Client: The target is an ACT domain-containing protein from Pseudomonas aeruginosa: CRASAWSPSTAARPWGRSSSIIVSMRNKPGALHELLVPFHNNGIDLTRIETRPSRSGKWTYVFFIDFVGHHKEPLIKDVLEKIGQEAVALKVLGSYPKAVL

The starting minibinder is: DKSRRRVSNRALIAVYNLFVEVLKLKLSNRIYEIEMELMEIVASGRPTYRDILRLLRKARRAVRRAYRKRGKKIPKRVRRRFRRLIRRFSEQ

The two are predicted to dock like this:
């Protein structure tokens, strides 16, 4: 956790949310860059990236991405929309509270 | 016995962030090719520190070459990011 001064209550802290998505991208030069630039440019911290070849198509990679934030936050919705325009497929798995400890 | 020298998620994300910054500079197509190698290694499921270190050095050489052709010095921020990350991966 970085900064919490803006969260005065004991309720679930907004900065304590994480989200997971699955993104399919075509296997070509620059695919990883195009996927990650929106996260980087908007300061969204990534916590996990796993990559697998797509079983259904040998020309795509599947990325499993965890990041800090809730998928319904306006900034994150915008980022996911941009990624979805470039992706073969994008699925939001959900958002969930992070362990405080 | 077995190796537990898998690159951590944190270390790998730092590598990805470096490639994002470097590719924004639009220096050469060779750096995109090195990114493709990175994706292939990660998709294999078993990246080692040695594999990533090799790619980092390869990318640094490509960046150095690109700036040399332009008659310019590598920006200090980029040079420090490469040095720090290469050191991190070398110490494993």

Consultant: All structures and binding effects here are computed predictions, not measurements.

Client: How does the binder fare with Tyr16→His and Glu35→Tyr?

Consultant: Tyr16 rests on target Leu32, Leu36 and Ile49, while Glu35 touches target Leu32 and hydrogen-bonds to the His33 backbone. Predicted binding is far weaker, with no reliable pose. Added polarity at a hydrophobic patch or loss of the hydrogen bond could be responsible. The starting design remains the template, the best so far.

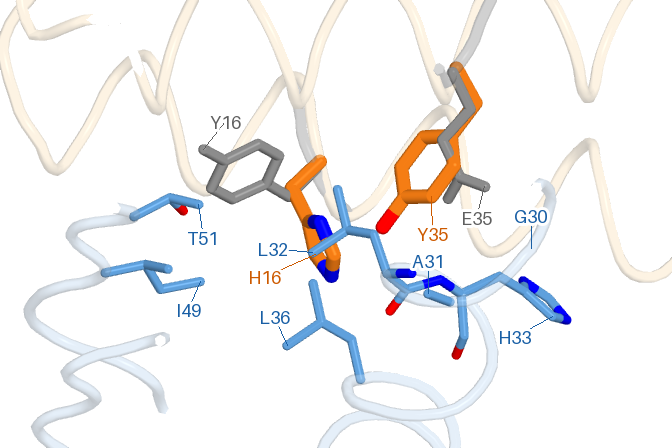
Tyr16→His and Glu35→Tyr overlaid on the template's pose near target Leu32, His33 and Leu36, with old side chains gray, new ones orange and target residues blue. Throughout, dashed lines are the polar contacts of just the one model drawn; the text goes by what most predictions agree on, which may be fewer bonds.

Client: What about Glu35→Leu with Ala43→Glu?

Consultant: Glu35 makes that backbone bond, and Ala43 sits against target Tyr61. The pair is predicted to destabilize the complex severely, leaving its geometry uncertain. Leucine's side chain cannot hydrogen-bond, and glutamate may crowd the aromatic ring.

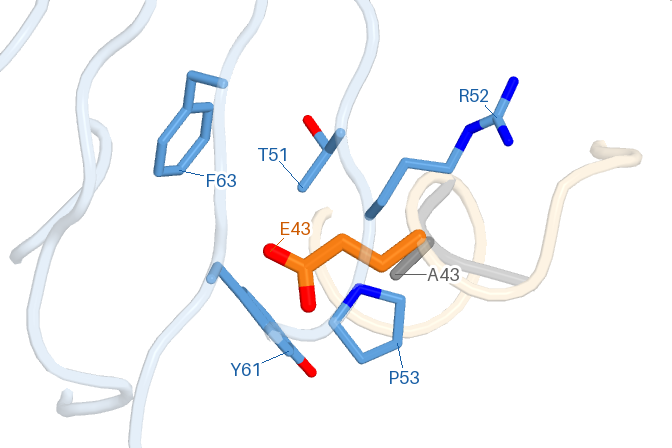
Ala43→Glu overlaid near target Thr51, Pro53 and Tyr61.

Client: And Asn9→Gln alone?

Consultant: Asn9 lies against target Arg48. This substitution is expected to enhance affinity greatly, and the candidate becomes the template. Gln9 keeps that contact and hydrogen-bonds to the backbone of target Ile49, probably because its extra methylene lets the amide reach the strand. Elsewhere, binder Glu21 gains a hydrogen bond to target His40, binder Ala43 meets target Thr51, and binder Tyr32 trades target Pro29 for His33.

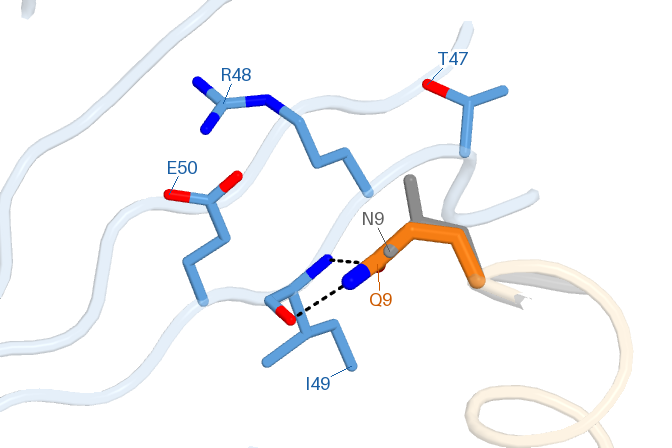
Asn9→Gln beside target Arg48 and Ile49.

Client: What comes of Tyr32→Gln, Glu35→Lys and Ala43→His?

Consultant: On the target, these residues respectively touch Gly30 and His33, Leu32 and His33, and Thr51 and Tyr61. The modelled interface deteriorates sharply, and no convincing pose emerges. Lysine cannot accept glutamate's hydrogen bond, but the lost ring or the added bulk could matter as much.

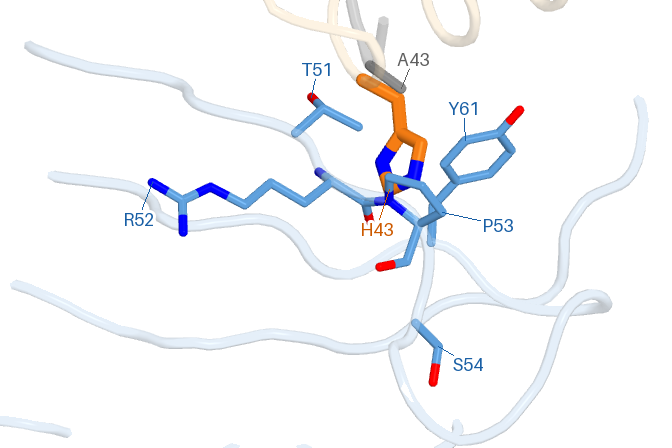
Ala43→His overlaid near target Thr51 and Tyr61.

Client: How about Leu23→Gly, Glu40→Ala and Ile74→Val?

Consultant: Leu23 leans on target His33, Glu40 grazes target Tyr61, and Ile74, in a loop, has no lasting target contact. Predicted binding is stronger, so all three enter the template. Gly23 and Ala40 only brush those partners, and Val74 stays clear. Binder Tyr32 regains target Pro29, while binder Glu21 loses its hydrogen bond. Removing leucine may let the binder settle around target His33, though no substitution is isolated.

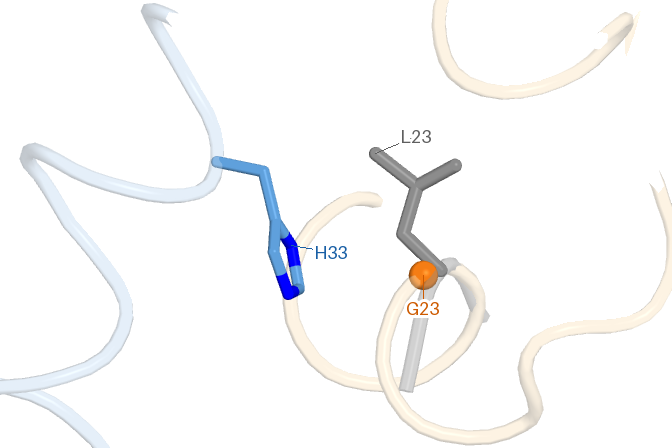
Leu23→Gly beside target His33.

Client: What do Tyr16→Glu, Gly23→Gln and Val42→Asn do?

Consultant: Tyr16 covers the hydrophobic patch, Gly23 skims target His33, and Val42 contacts target Thr51. The combination is predicted to be highly deleterious and yields no dependable pose. Burying a charge among leucines is one plausible cause.

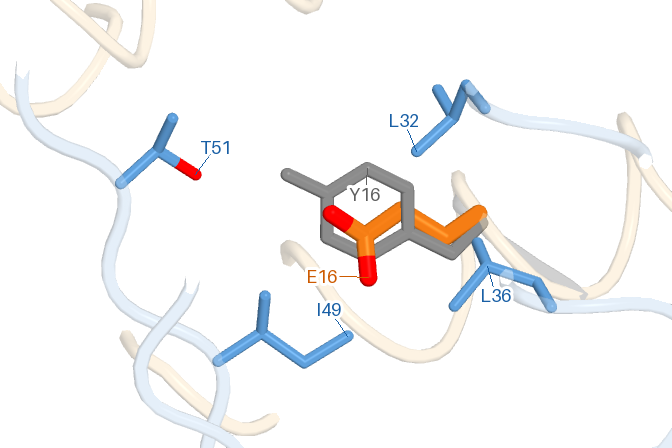
Tyr16→Glu overlaid near target Leu32, Leu36 and Ile49.

Client: And Lys24→His with Met36→Ile?

Consultant: Lys24 touches target Val37 and hydrogen-bonds to Asn41, while Met36 lies along the target loop from Asn27 to Pro29. These substitutions are expected to reduce affinity greatly, and the binder's placement becomes doubtful. Both replace long, flexible side chains with shorter ones that may not reach.

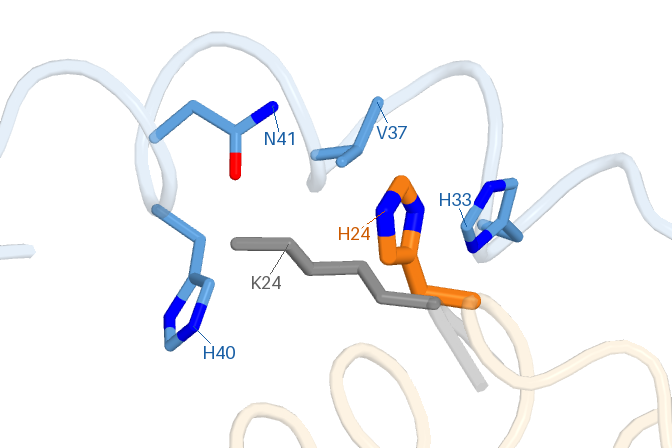
Lys24→His near target Val37, His40 and Asn41.

Client: What does Tyr16→Asn do by itself?

Consultant: The tyrosine contacts target Leu32, Leu36 and Ile49. Predicted binding is much weaker, without a credible pose. Here position 16 alone is responsible, presumably through lost packing or the cost of stripping water from an amide.

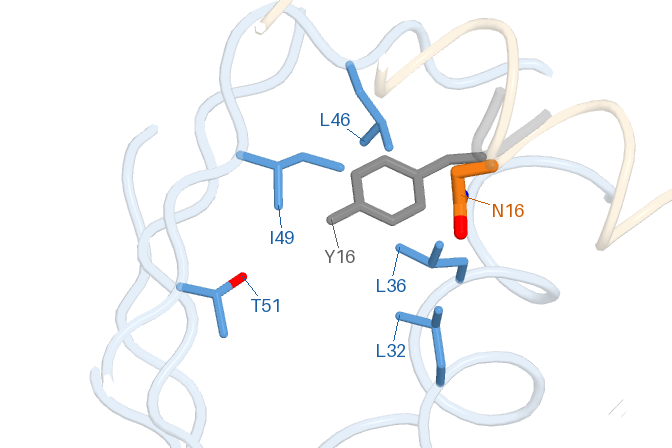
Tyr16→Asn overlaid near target Leu32, Leu36 and Ile49.

Client: What about Gly23→Leu and Met39→Leu?

Consultant: Gly23 hardly reaches target His33, while Met39 nestles among target Leu32, Tyr61 and Phe63. The modelled interface deteriorates markedly. Leu39 keeps the same partners, and Leu23 regains target His33 as binder Tyr32 loses it. Binder Leu23 and Tyr32 may compete for that histidine, or branched leucine may fit position 39 poorly.

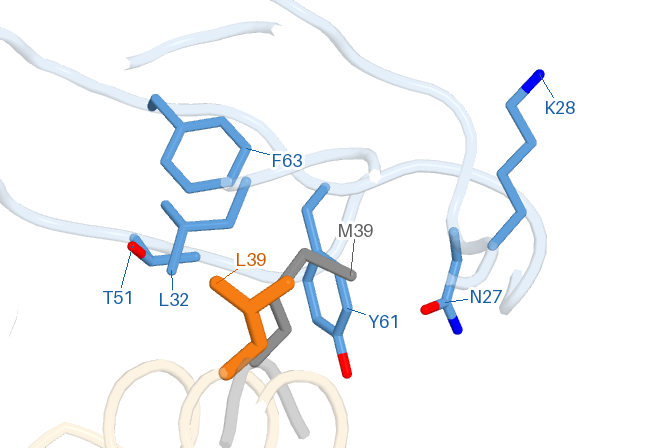
Met39→Leu among target Leu32, Tyr61 and Phe63.

Client: How does Tyr16→Ala with Met36→Ser compare?

Consultant: Tyr16 sits on the hydrophobic patch and Met36 on the target loop. The pair is predicted to be roughly neutral, and the template stands. Both small replacements make only glancing contacts, so packing does not explain the tolerance. It suggests that asparagine's problem at position 16 is polarity more than the missing ring.

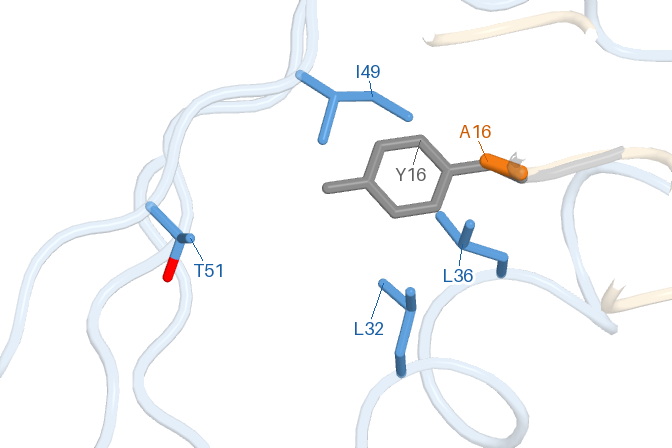
Tyr16→Ala facing target Leu36 and Ile49.

Client: And Ile13→Trp, Gly23→Gln and Tyr32→Leu?

Consultant: Ile13 fits against target Leu46, Thr47 and Ile49, Gly23 borders target His33, and Tyr32 spans target Pro29, Gly30 and His33. This candidate is predicted to destabilize the complex greatly, and its pose is unresolved. Tryptophan may be too large for the site, but the other substitutions could contribute.

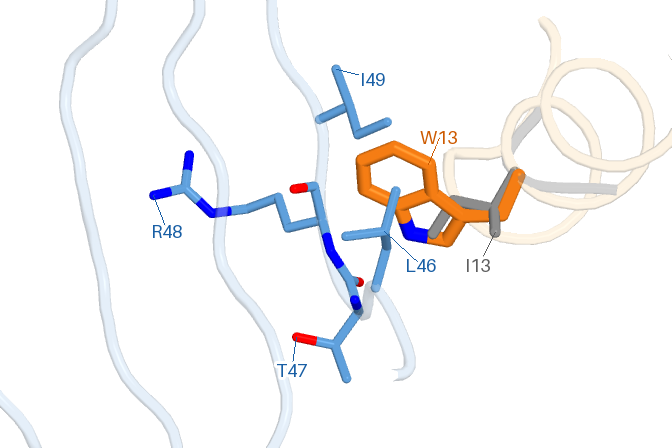
Ile13→Trp overlaid near target Leu46, Thr47 and Ile49.

Client: What if Tyr32→Leu comes alone?

Consultant: That replaces the ring lying across target Pro29, Gly30 and His33. Expected affinity falls steeply. Leu32 keeps the first two contacts but misses the histidine, suggesting that tyrosine's reach or flat aromatic face matters.

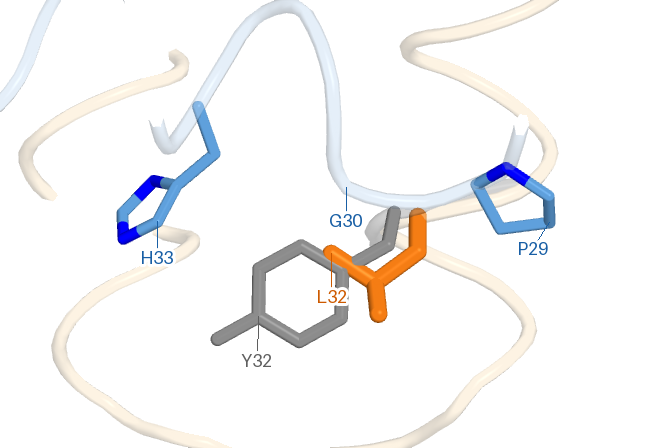
Tyr32→Leu beside target Pro29, Gly30 and His33.

Client: How do Tyr16→Ala, Lys24→Met and Val74→Ile fare?

Consultant: Tyr16 occupies the patch, Lys24 engages target Val37 and Asn41, and Val74 has no steady partner. Predicted binding is about unchanged, so the template stays. Ala16 grazes target Leu36, Met24 rests on target His40, and Ile74 remains uninvolved. Binder Leu12 takes over from Ile13 against target Ile49. The new packing may offset the lost ring and hydrogen bond.

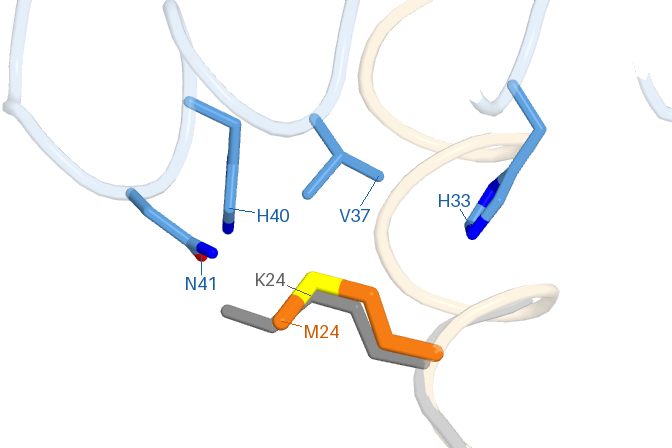
Lys24→Met near target Val37, His40 and Asn41.

Client: What about Tyr32→Leu with Glu35→Asp?

Consultant: Both original residues hold target His33, one by packing and the other also through its backbone. The pair is predicted to be strongly deleterious. Both replacements make only faint contact, and the hydrogen bond disappears. Aspartate is probably too short, although Tyr32→Leu already causes a large predicted loss alone.

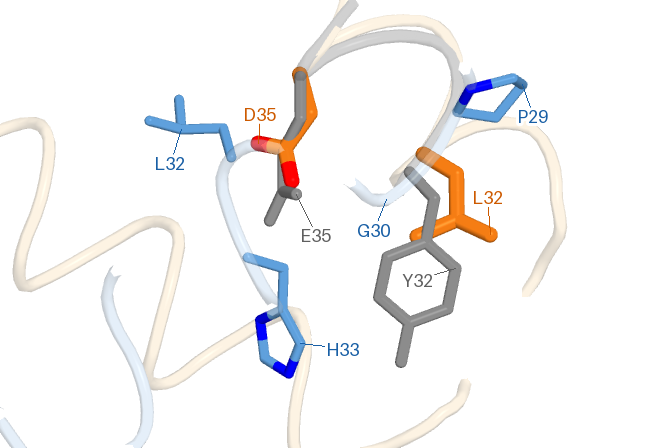
Tyr32→Leu and Glu35→Asp near target Pro29, Leu32 and His33.

Client: And Leu12→Ile, Tyr32→Arg and Met36→Gln?

Consultant: Leu12 brushes target Ile49, while Tyr32 and Met36 together cover the target from Asn27 to Gly30, plus His33. Predicted binding is far weaker, with no trustworthy pose. Losing tyrosine is a likely contributor, given the leucine result there.

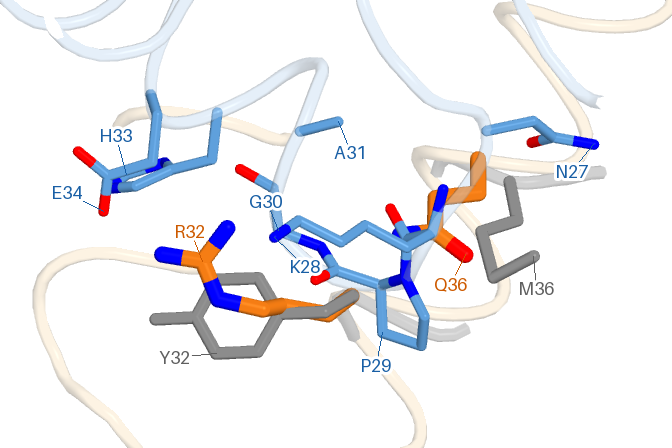
Tyr32→Arg and Met36→Gln overlaid near target Lys28, Pro29 and His33.

Client: What happens with Arg10→His and Val42→Ala?

Consultant: Arg10 has no persistent target contact, and Val42 presses on target Thr51. The modelled interface improves, and both substitutions are kept. His10 also lacks a steady partner, while Ala42 only skims the threonine. The contacts do not explain the gain, though alanine may ease crowding or favor the helix.

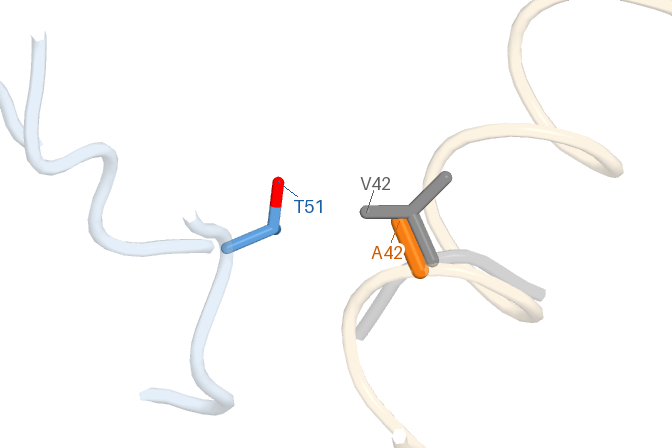
Val42→Ala beside target Thr51.

Client: Which design is best overall?

Consultant: That candidate, carrying Asn9→Gln, Arg10→His, Leu23→Gly, Glu40→Ala, Val42→Ala and Ile74→Val. Its interface is confidently modelled, and predicted binding is far stronger than at the start. Its sequence is: DKSRRRVSQHALIAVYNLFVEVGKLKLSNRIYEIEMELMAIAASGRPTYRDILRLLRKARRAVRRAYRKRGKKVPKRVRRRFRRLIRRFSEQ

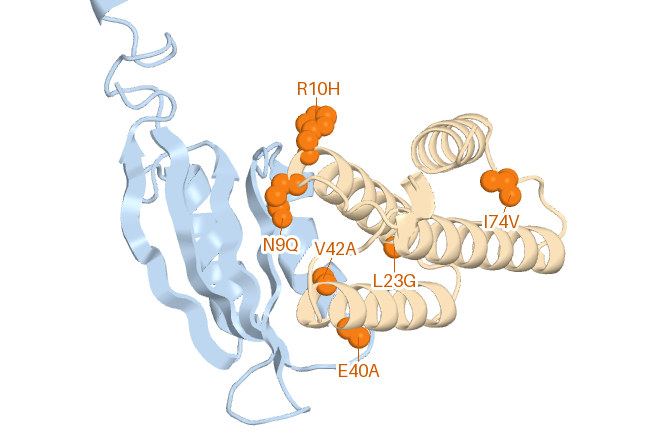
The final complex, with the target pale blue, the binder pale orange and side chains that differ from the start as orange spheres.

Client: What does this target want from a binder?

Consultant: On the binder's first helix, the predictions favor Gln9, long enough to hydrogen-bond to the backbone of target Ile49, and the only gain traced to one substitution. Binder Ile13, Tyr16 and Val20 supply hydrophobic packing around target Leu36 and Ile49. In combinations, position 16 tolerates alanine, and position 24 accepts methionine as another long, flexible side chain in place of lysine.

On the second helix, they favor aromatic Tyr32 against target His33, Glu35 reaching that residue's backbone, flexible Met39 among target Leu32, Tyr61 and Phe63, and small residues at 42 and 43. Binder Met36 lines the target loop but appears replaceable by serine.

They argue against asparagine at binder position 16 and leucine at 32. Judging only from combined substitutions, they also discourage histidine or glutamate at 16, replacing Glu35, and adding bulk at 13, 23 or 43.